Q: How can a nanobody grip a small helical surface where greasy leucines and aromatic rings lie among amides and charges that are costly to bury unpartnered? The target is a helix-turn-helix transcriptional regulator from Bacilli.

Target sequence: MIYQRIKKLADLNEVSIYRVERDSGLSNGAISKWGRTANQTPSSESLKKVADYFGVSVDFLLDSKQKNKVMK

Starting nanobody: QVQLVESGGGLVQSGDSLRLSCTASGRSISDYFLGWYRQAPGKRRELVADITVRGRIYYADSVKGRFTISRDNTKDTVYLQMNSLKPEDTAVYYCNAVNFEELVSYWGKGTQVTVSS

This is the structural model for those sequences.
Amino acid sequence: MIYQRIKKLADLNEVSIYRVERDSGLSNGAISKWGRTANQTPSSESLKKVADYFGVSVDFLLDSKQKNKVMK
Amino acid sequence: QVQLVESGGGLVQSGDSLRLSCTASGRSISDYFLGWYRQAPGKRRELVADITVRGRIYYADSVKGRFTISRDNTKDTVYLQMNSLKPEDTAVYYCNAVNFEELVSYWGKGTQVTVSS
């Protein structure tokens, strides 16, 4: 799931999901809702904002080969 | 491997300025998310400022308007300009560099900043 991928990246930089939301320009709680609701799909705009924050591509965030996990 | 070396710390008086530098060796940091953290005695390490690969900047509320982060990719260096220093800014300051696509994170050993009243 996209939430777990984002959480893994945030943990690598020792930042909270709240910080990622704030610095990506998302509303407070936006990313957390993705983790609580199985059918909650982030918009393309929201994904682009998160990708830009981490310096990765949207495809990297959505990489189906990793299936809800960030691999080494 | 990336090695990070901080410099520029020291003992200063309240109201003074310092500029911290963190230079990477081993490889270019142009694709790295860079940050400055600090840890005061008896406290948890806290984020002070960071700058993304694309140049978006974050500051902790306690330092906004006083501190400025910048990067010089040609020198593989990240800076923290600290103006109007307060005793509350006293801490060991650590540099951090992260590449999220490679899933690697590096930390420096830290540099002491002490601000006397």

A: It has to cover the nonpolar patches while satisfying the polar groups beside them. All structures and binding outcomes here are computed, not measured. Numbering is sequential along each chain, without an antibody scheme. Substitutions are always in the binder, and each candidate is compared with the parent, the best design so far.

Q: Is p.Phe33Ser + p.Tyr58Glu + p.Asn99Trp, spanning all three CDR loops, predicted to outperform the starting design?

A: No, it underperforms. Neither has a reliable modelled placement on the target, so contacts cannot explain the difference.

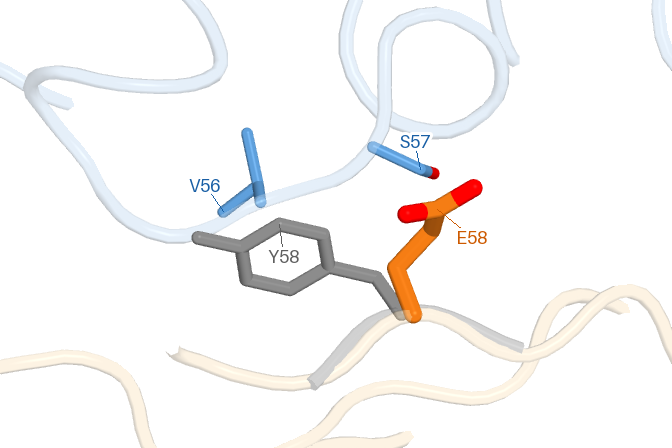
Binder p.Tyr58Glu near target Val56 and Ser57, with the old binder overlaid on the new pose; close-ups show old side chains gray, new ones orange and target residues blue. Only one of the repeated predictions is pictured each time, with dashes for its possible hydrogen bonds; some don't hold up in repeat predictions, and the text doesn't count them.

Q: What is the net effect of p.Arg54Tyr + p.Leu103Pro on predicted binding?

A: A net loss. CDR2 gives up a charge and CDR3 gains a rigid proline, but again there is no dependable interface to interpret.

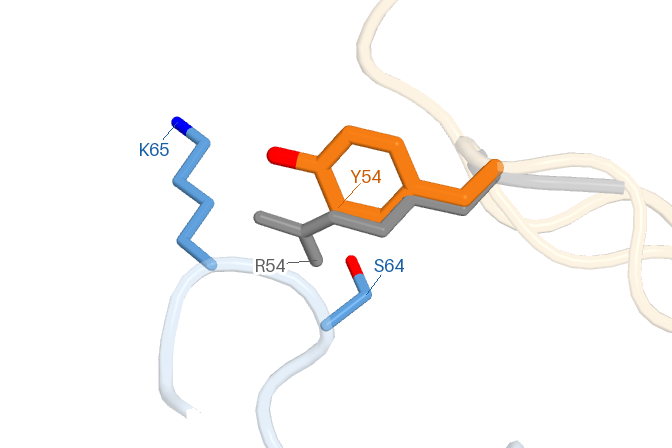
Binder p.Arg54Tyr near target Ser64 and Lys65, with the old binder overlaid on the new pose.

Q: Is predicted binding lost with p.Phe100Asn + p.Glu101Gln in CDR3?

A: No, it rises greatly, and a well-defined complex appears. Binder Asn100 rests on target Leu9 and Phe54, hydrogen-bonding to Asn13 and the Phe54 backbone. Binder Gln101 lies against target Val56 and Phe60 and hydrogen-bonds to the Ser57 backbone. Neutral amides plausibly suit a greasy patch edged with polar groups, though neither can be credited alone. This becomes the parent.

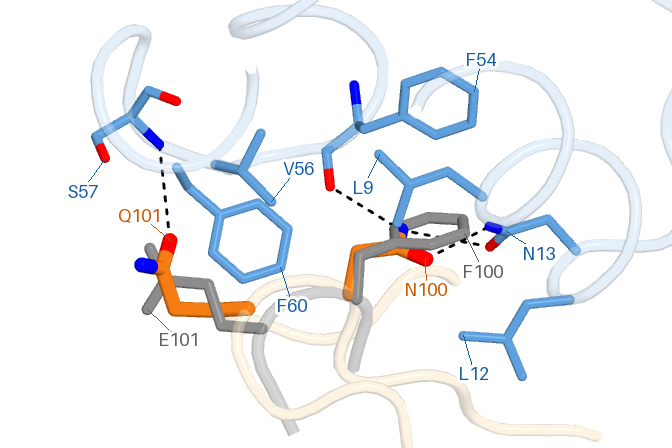
Binder p.Phe100Asn + p.Glu101Gln among target Leu9, Asn13, Phe54, Val56, Ser57 and Phe60.

Q: Would p.Val53Ile + p.Arg54Leu + p.Asn100Phe disrupt modelled binding?

A: Yes, it weakens. Binder Phe100 covers target Leu9, Leu12, Asn13 and Phe54 but cannot make asparagine's hydrogen bonds. In CDR2, Leu54 forfeits arginine's salt bridge to target Asp52, and Ile53 only grazes target Gly55, where valine packed. The lost polar pairings may matter most.

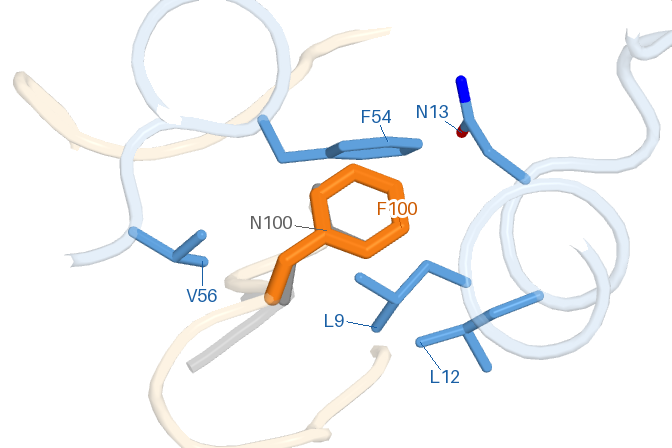
Binder p.Asn100Phe beside target Leu9, Leu12, Asn13 and Phe54.

Q: Is p.Arg56Glu in CDR2 predicted to be a gain-of-affinity substitution?

A: No, it sharply reduces affinity, and the placement becomes uncertain. Binder Arg56 lay against target Asp23 and hydrogen-bonded to its backbone. Glutamate cannot donate that bond, which probably matters in this parent.

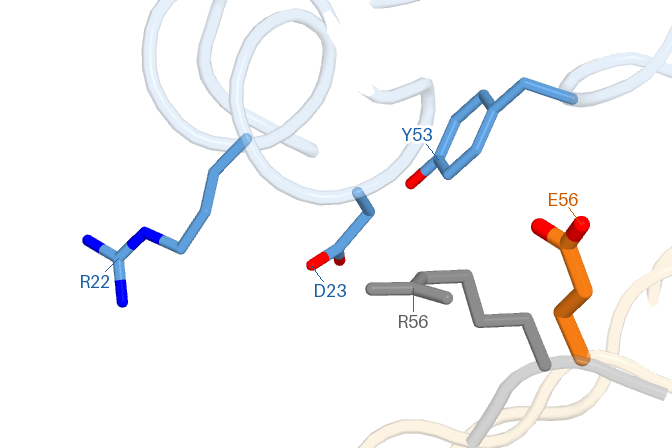
Binder p.Arg56Glu near target Arg22, Asp23 and Tyr53.

Q: Does p.Val98Pro + p.Ser105Tyr leave the target more firmly bound in the model?

A: No, far less firmly, with no settled pose. Binder Val98 sat on target Leu12 and Asn13, while Ser105 brushed Leu12. Proline may distort CDR3, or tyrosine may crowd its base.

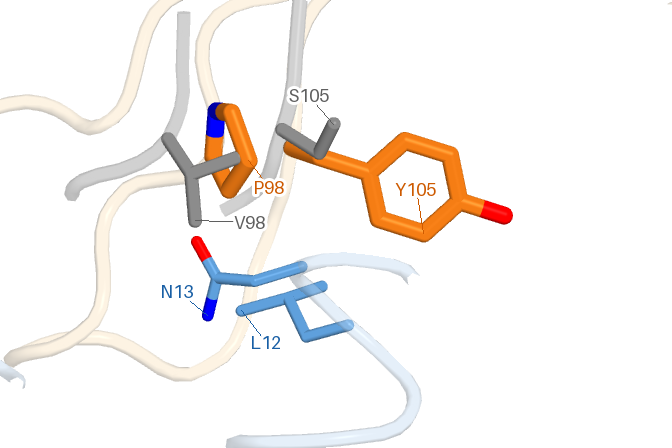
Binder p.Val98Pro + p.Ser105Tyr near target Leu12 and Asn13.

Q: Is it correct that p.Leu103Ala + p.Ser105Phe is expected to outperform the parent?

A: No, it falls far short, and its docking is unreliable. Binder Leu103 covered target Lys8, Leu12 and Phe60, a patch alanine is probably too short to fill. The ring at binder position 105 could also contribute.

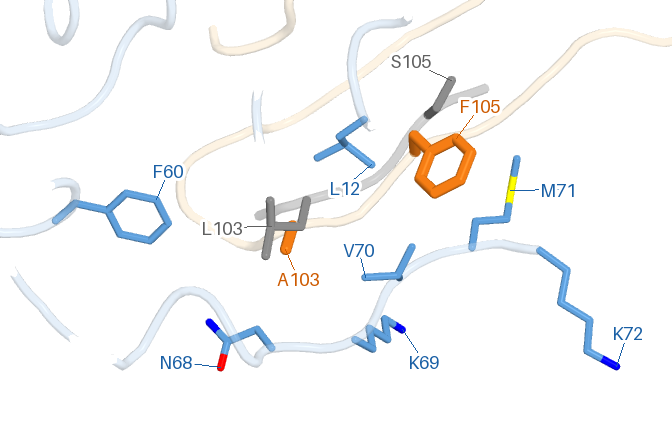
Binder p.Leu103Ala + p.Ser105Phe with target Leu12, Phe60 and Asn68 through Lys72.

Q: What does p.Phe33Trp + p.Arg54Tyr + p.Leu103Ile do to predicted binding overall?

A: It lowers it. In CDR1, Trp33 adds target Val15 and Phe54 to phenylalanine's contacts with Asn13 and Tyr53. However, binder Tyr54 cannot keep the salt bridge to target Asp52, and binder Ile103 misses target Leu12. The broader ring apparently fails to compensate.

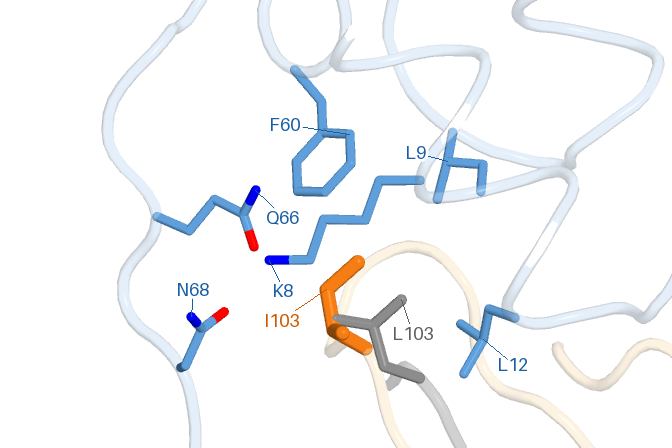
Binder p.Leu103Ile beside target Lys8, Leu9, Leu12 and Phe60.

Q: Does computed binding decline with p.Asp50Arg + p.Val53Ile + p.Leu103Met?

A: No, it improves, and the pose shifts. In CDR2, Asp50 formed a salt bridge with target Arg19; Arg50 instead hydrogen-bonds to target Tyr53 and to both side chain and backbone of Asn13. Flexible binder Met103 covers target Leu9, Leu12 and Phe60, while binder Ile53 makes no lasting contact. All three pass into the new parent.

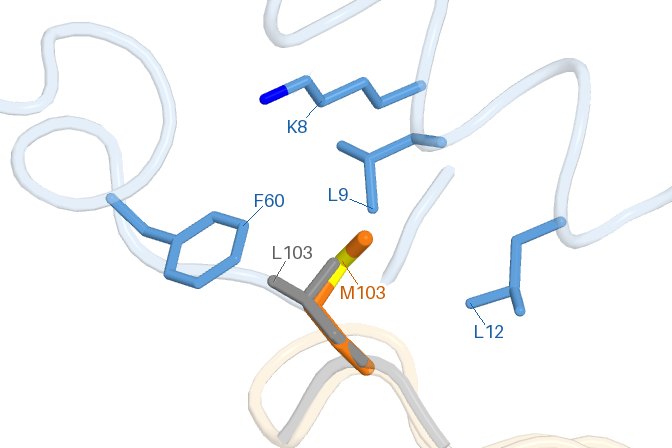
Binder p.Leu103Met beside target Lys8, Leu9, Leu12 and Phe60.

Q: Is p.Arg50Asn + p.Gln101Val + p.Ser105Arg expected to disturb binding?

A: Yes, it suffers, and the binder repositions. Its shorter Asn50 only skims target Asn13, losing arginine's hydrogen bonds, and its Val101 drops the bond to the target Ser57 backbone. A new salt bridge from binder Arg105 to target Glu14 seems insufficient repayment.

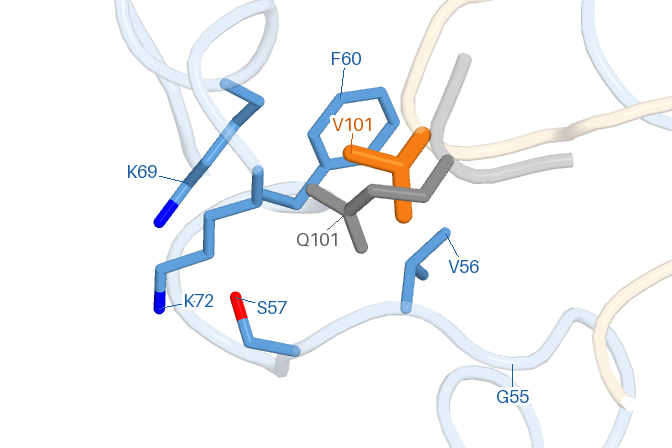
Binder p.Gln101Val near target Val56, Ser57, Phe60 and Lys72.

Q: Does p.Phe33Arg + p.Arg56His + p.Val98Leu gain affinity in the prediction?

A: No, affinity drops steeply, with a shifted pose. Binder residue 33 trades packing on target Phe54 and Gly55 for a hydrogen bond to the Asn13 backbone. Binder His56 reaches target Asp23 and Tyr53, and binder Leu98 adds target Asn13, but framework Arg45 loses its salt bridge to target Glu14. Replacing a ring with a charge beside Arg50 may be costly.

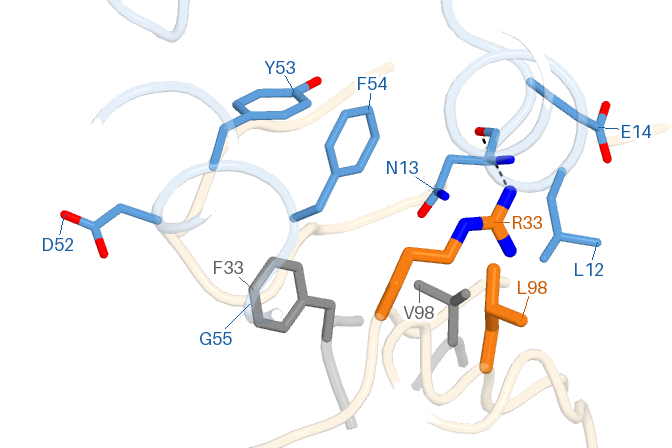
Binder p.Phe33Arg + p.Val98Leu near target Leu12, Asn13, Tyr53, Phe54 and Gly55.

Q: Is the modelled hold on the target any firmer with p.Ser105Val?

A: No, about as firm. Valine touches target Leu12 as serine did, while binder Val98 loses that contact, so little seems gained overall. The parent keeps serine.

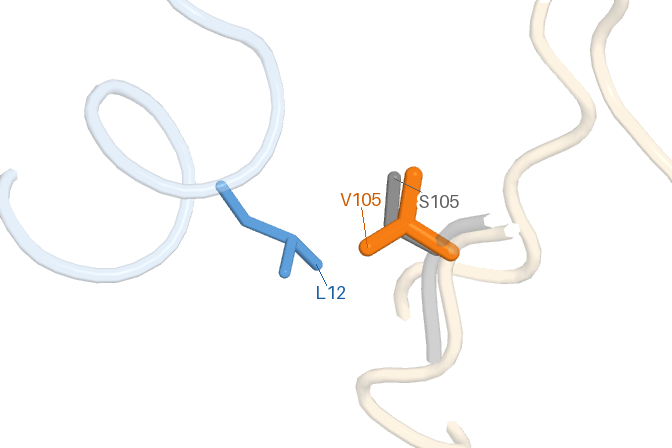
Binder p.Ser105Val beside target Leu12.

Q: Is the reversion p.Arg50Asp predicted to beat the parent?

A: No, it underperforms. Aspartate recovers the salt bridge to target Arg19 but surrenders the hydrogen bonds to target Asn13 and Tyr53. This lone substitution shows that arginine is preferred here, probably for its reach and its several hydrogen-bond donors.

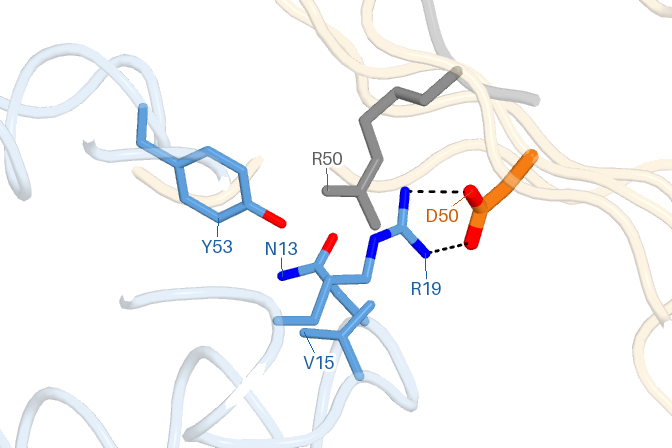
Binder p.Arg50Asp near target Asn13, Val15, Arg19 and Tyr53.

Q: What net change in binding is computed for p.Asn100Trp + p.Gln101Thr + p.Ser105Tyr?

A: A large loss, leaving no trustworthy pose. Both CDR3 amides that bonded to target Asn13, Phe54 and Ser57 are gone, and two bulky rings arrive. Either lost bonds or crowding could be responsible.

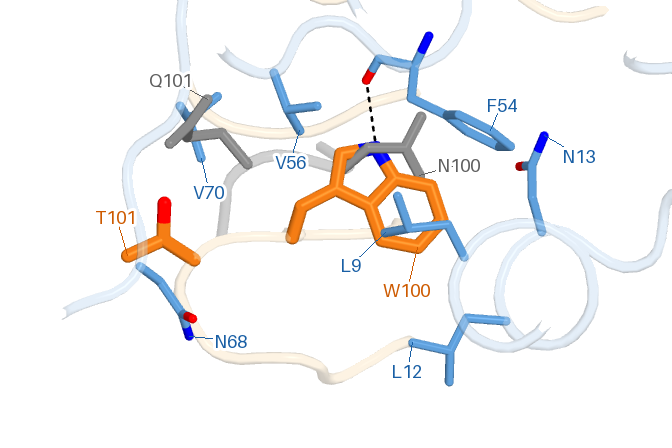
Binder p.Asn100Trp + p.Gln101Thr near target Leu9, Asn13, Phe54 and Val56.

Q: Is binding lost in the model with p.Arg50Asp + p.Tyr58Gly + p.Asn100Phe?

A: Yes, it declines. Binder Asp50 now sits near the like-charged target Asp23, and Gly58 in CDR2 abandons tyrosine's packing on target Asp23 and Tyr53. Binder Phe100 again offers bulk without hydrogen bonds. Since p.Arg50Asp is unfavorable alone, the others' share is unclear.

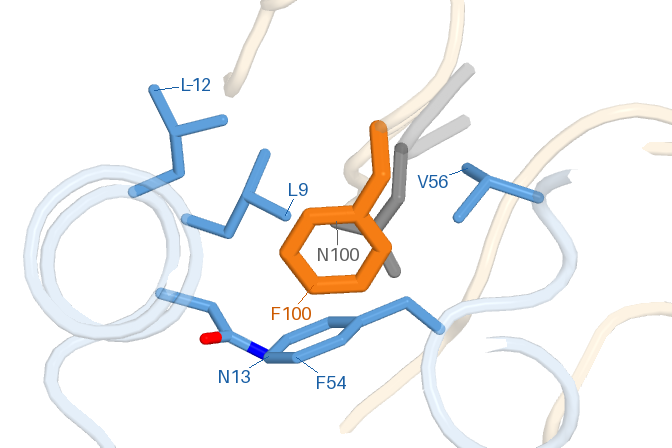
Binder p.Asn100Phe beside target Leu9, Leu12, Asn13 and Phe54.

Q: Would p.Val98Thr + p.Asn100Gly + p.Ser105Asn disrupt predicted binding?

A: Yes, it is weakened. Binder Thr98 only brushes target Leu12, and Gly100 has no side chain to fill asparagine's niche or reproduce its bonds. Binder Asn105 gains a hydrogen bond to the target Leu12 backbone, apparently too little to offset this.

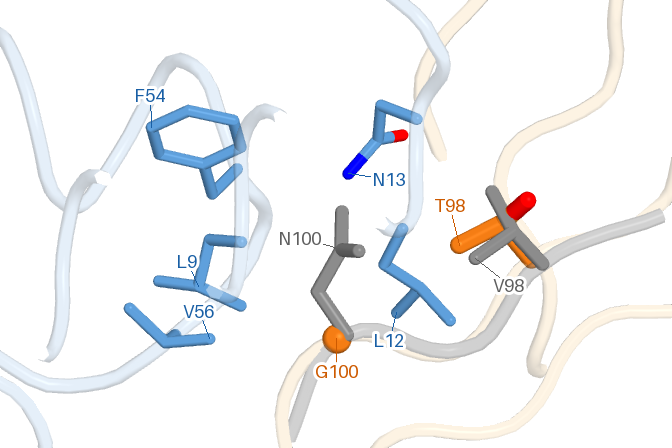
Binder p.Asn100Gly + p.Val98Thr near target Leu9, Leu12, Asn13 and Phe54.

Q: Should p.Phe33Met + p.Tyr58Lys + p.Asn100Ile raise computed affinity?

A: No, it lowers it greatly, and no convincing complex remains. The binder loses the rings that met target Phe54, Gly55, Asp23 and Tyr53, along with the Asn100 hydrogen bonds. Their separate costs are unknown.

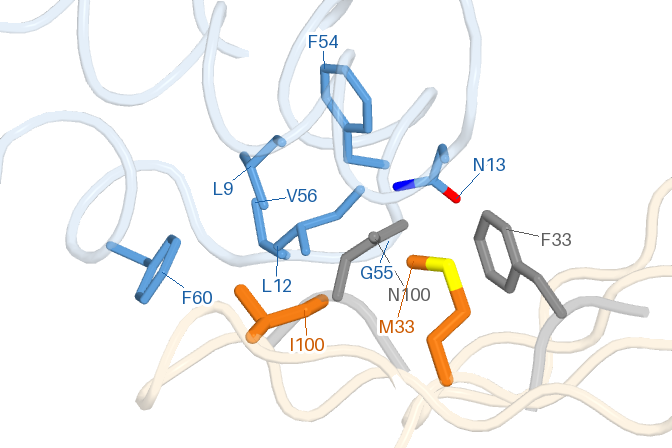
Binder p.Asn100Ile + p.Phe33Met near target Leu9, Asn13, Phe54 and Gly55.

Q: On the present parent, does p.Arg56Glu leave the target more firmly bound in the prediction?

A: Yes, far more firmly, and it is carried forward. Unlike in the earlier parent, binder Arg56 has no stable contact to lose. Glu56 lies against target Asp23, binder Phe33 regains target Asn13 and Tyr53, and framework Tyr37 switches its hydrogen bond from the target Asn13 backbone to Glu14. Two neighboring acids do not explain a gain; perhaps glutamate steadies a CDR2 that now carries both Arg50 and Arg54.

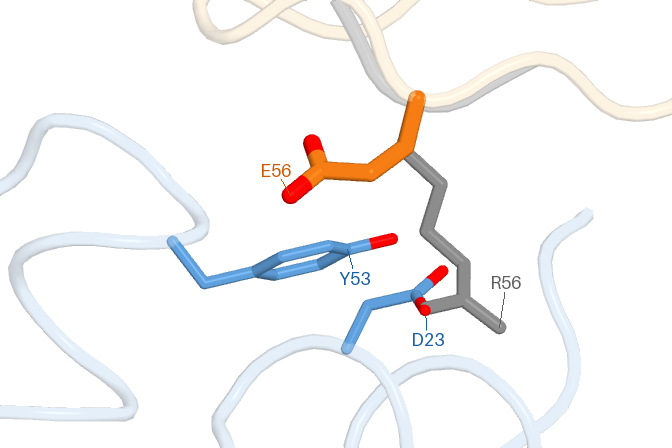
Binder p.Arg56Glu near target Asp23 and Tyr53, with the old binder overlaid on the new pose.

Q: Is p.Arg54Leu expected to outperform this parent?

A: No, it is far weaker. Binder Arg54 here hydrogen-bonds to the target Asp23 backbone and rests on target Tyr53, whereas leucine finds no consistent partner. The position appears to need both length and a donor.

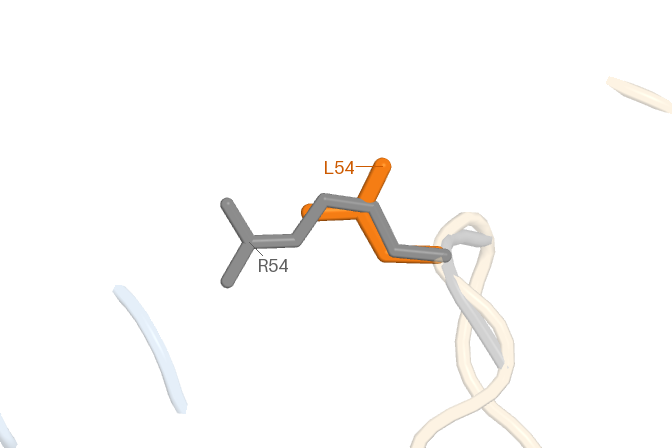
Binder p.Arg54Leu, with the old binder overlaid on the new pose and no target residue close enough to draw.

Q: Which design is best overall?

A: The one carrying p.Asp50Arg + p.Val53Ile + p.Arg56Glu + p.Phe100Asn + p.Gln101's amide from p.Glu101Gln + p.Leu103Met. It is predicted to bind far better than the start, with a confidently modelled interface.

Final sequence: QVQLVESGGGLVQSGDSLRLSCTASGRSISDYFLGWYRQAPGKRRELVARITIRGEIYYADSVKGRFTISRDNTKDTVYLQMNSLKPEDTAVYYCNAVNNQEMVSYWGKGTQVTVSS

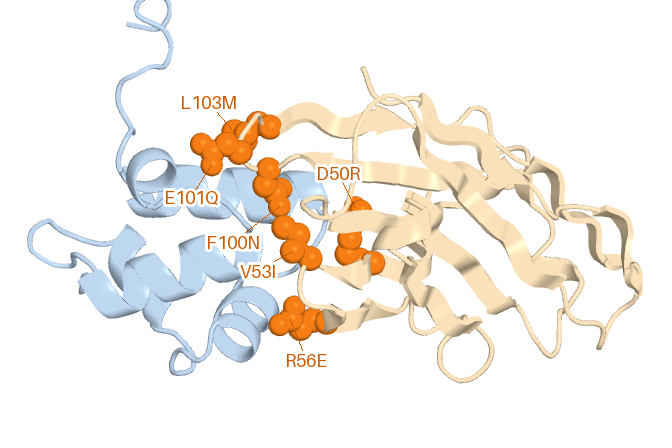
The final complex, with the target pale blue, the binder pale orange and side chains that differ from the start as orange spheres.

Q: What does this target want from a binder?

A: The predictions favor hydrogen bonds set within nonpolar packing. In CDR3, that means amides at 100 and 101 to engage target Asn13 and the Phe54 and Ser57 backbones, with Val98 and Met103 together covering target Leu9, Leu12 and Phe60. These preferences come from combined substitutions, so individual credit is uncertain.

The evidence is more direct in CDR2: Arg50 for target Asn13, Arg54 for the target Asp23 backbone, and Glu56, though only in the later parent, where Arg56 had lost its contact. Binder aromatics complete the surface, with Phe33 on target Tyr53 and Phe54, Tyr58 bonding to target Asp23 and Tyr53, and Tyr37 to target Glu14.

The predictions discourage removing either of those arginines, replacing Asn100 with a hydrophobe or glycine, and, more tentatively, putting prolines in CDR3 or rings at binder position 105. They also warn against judging a charge reversal outside the pose in which it acts.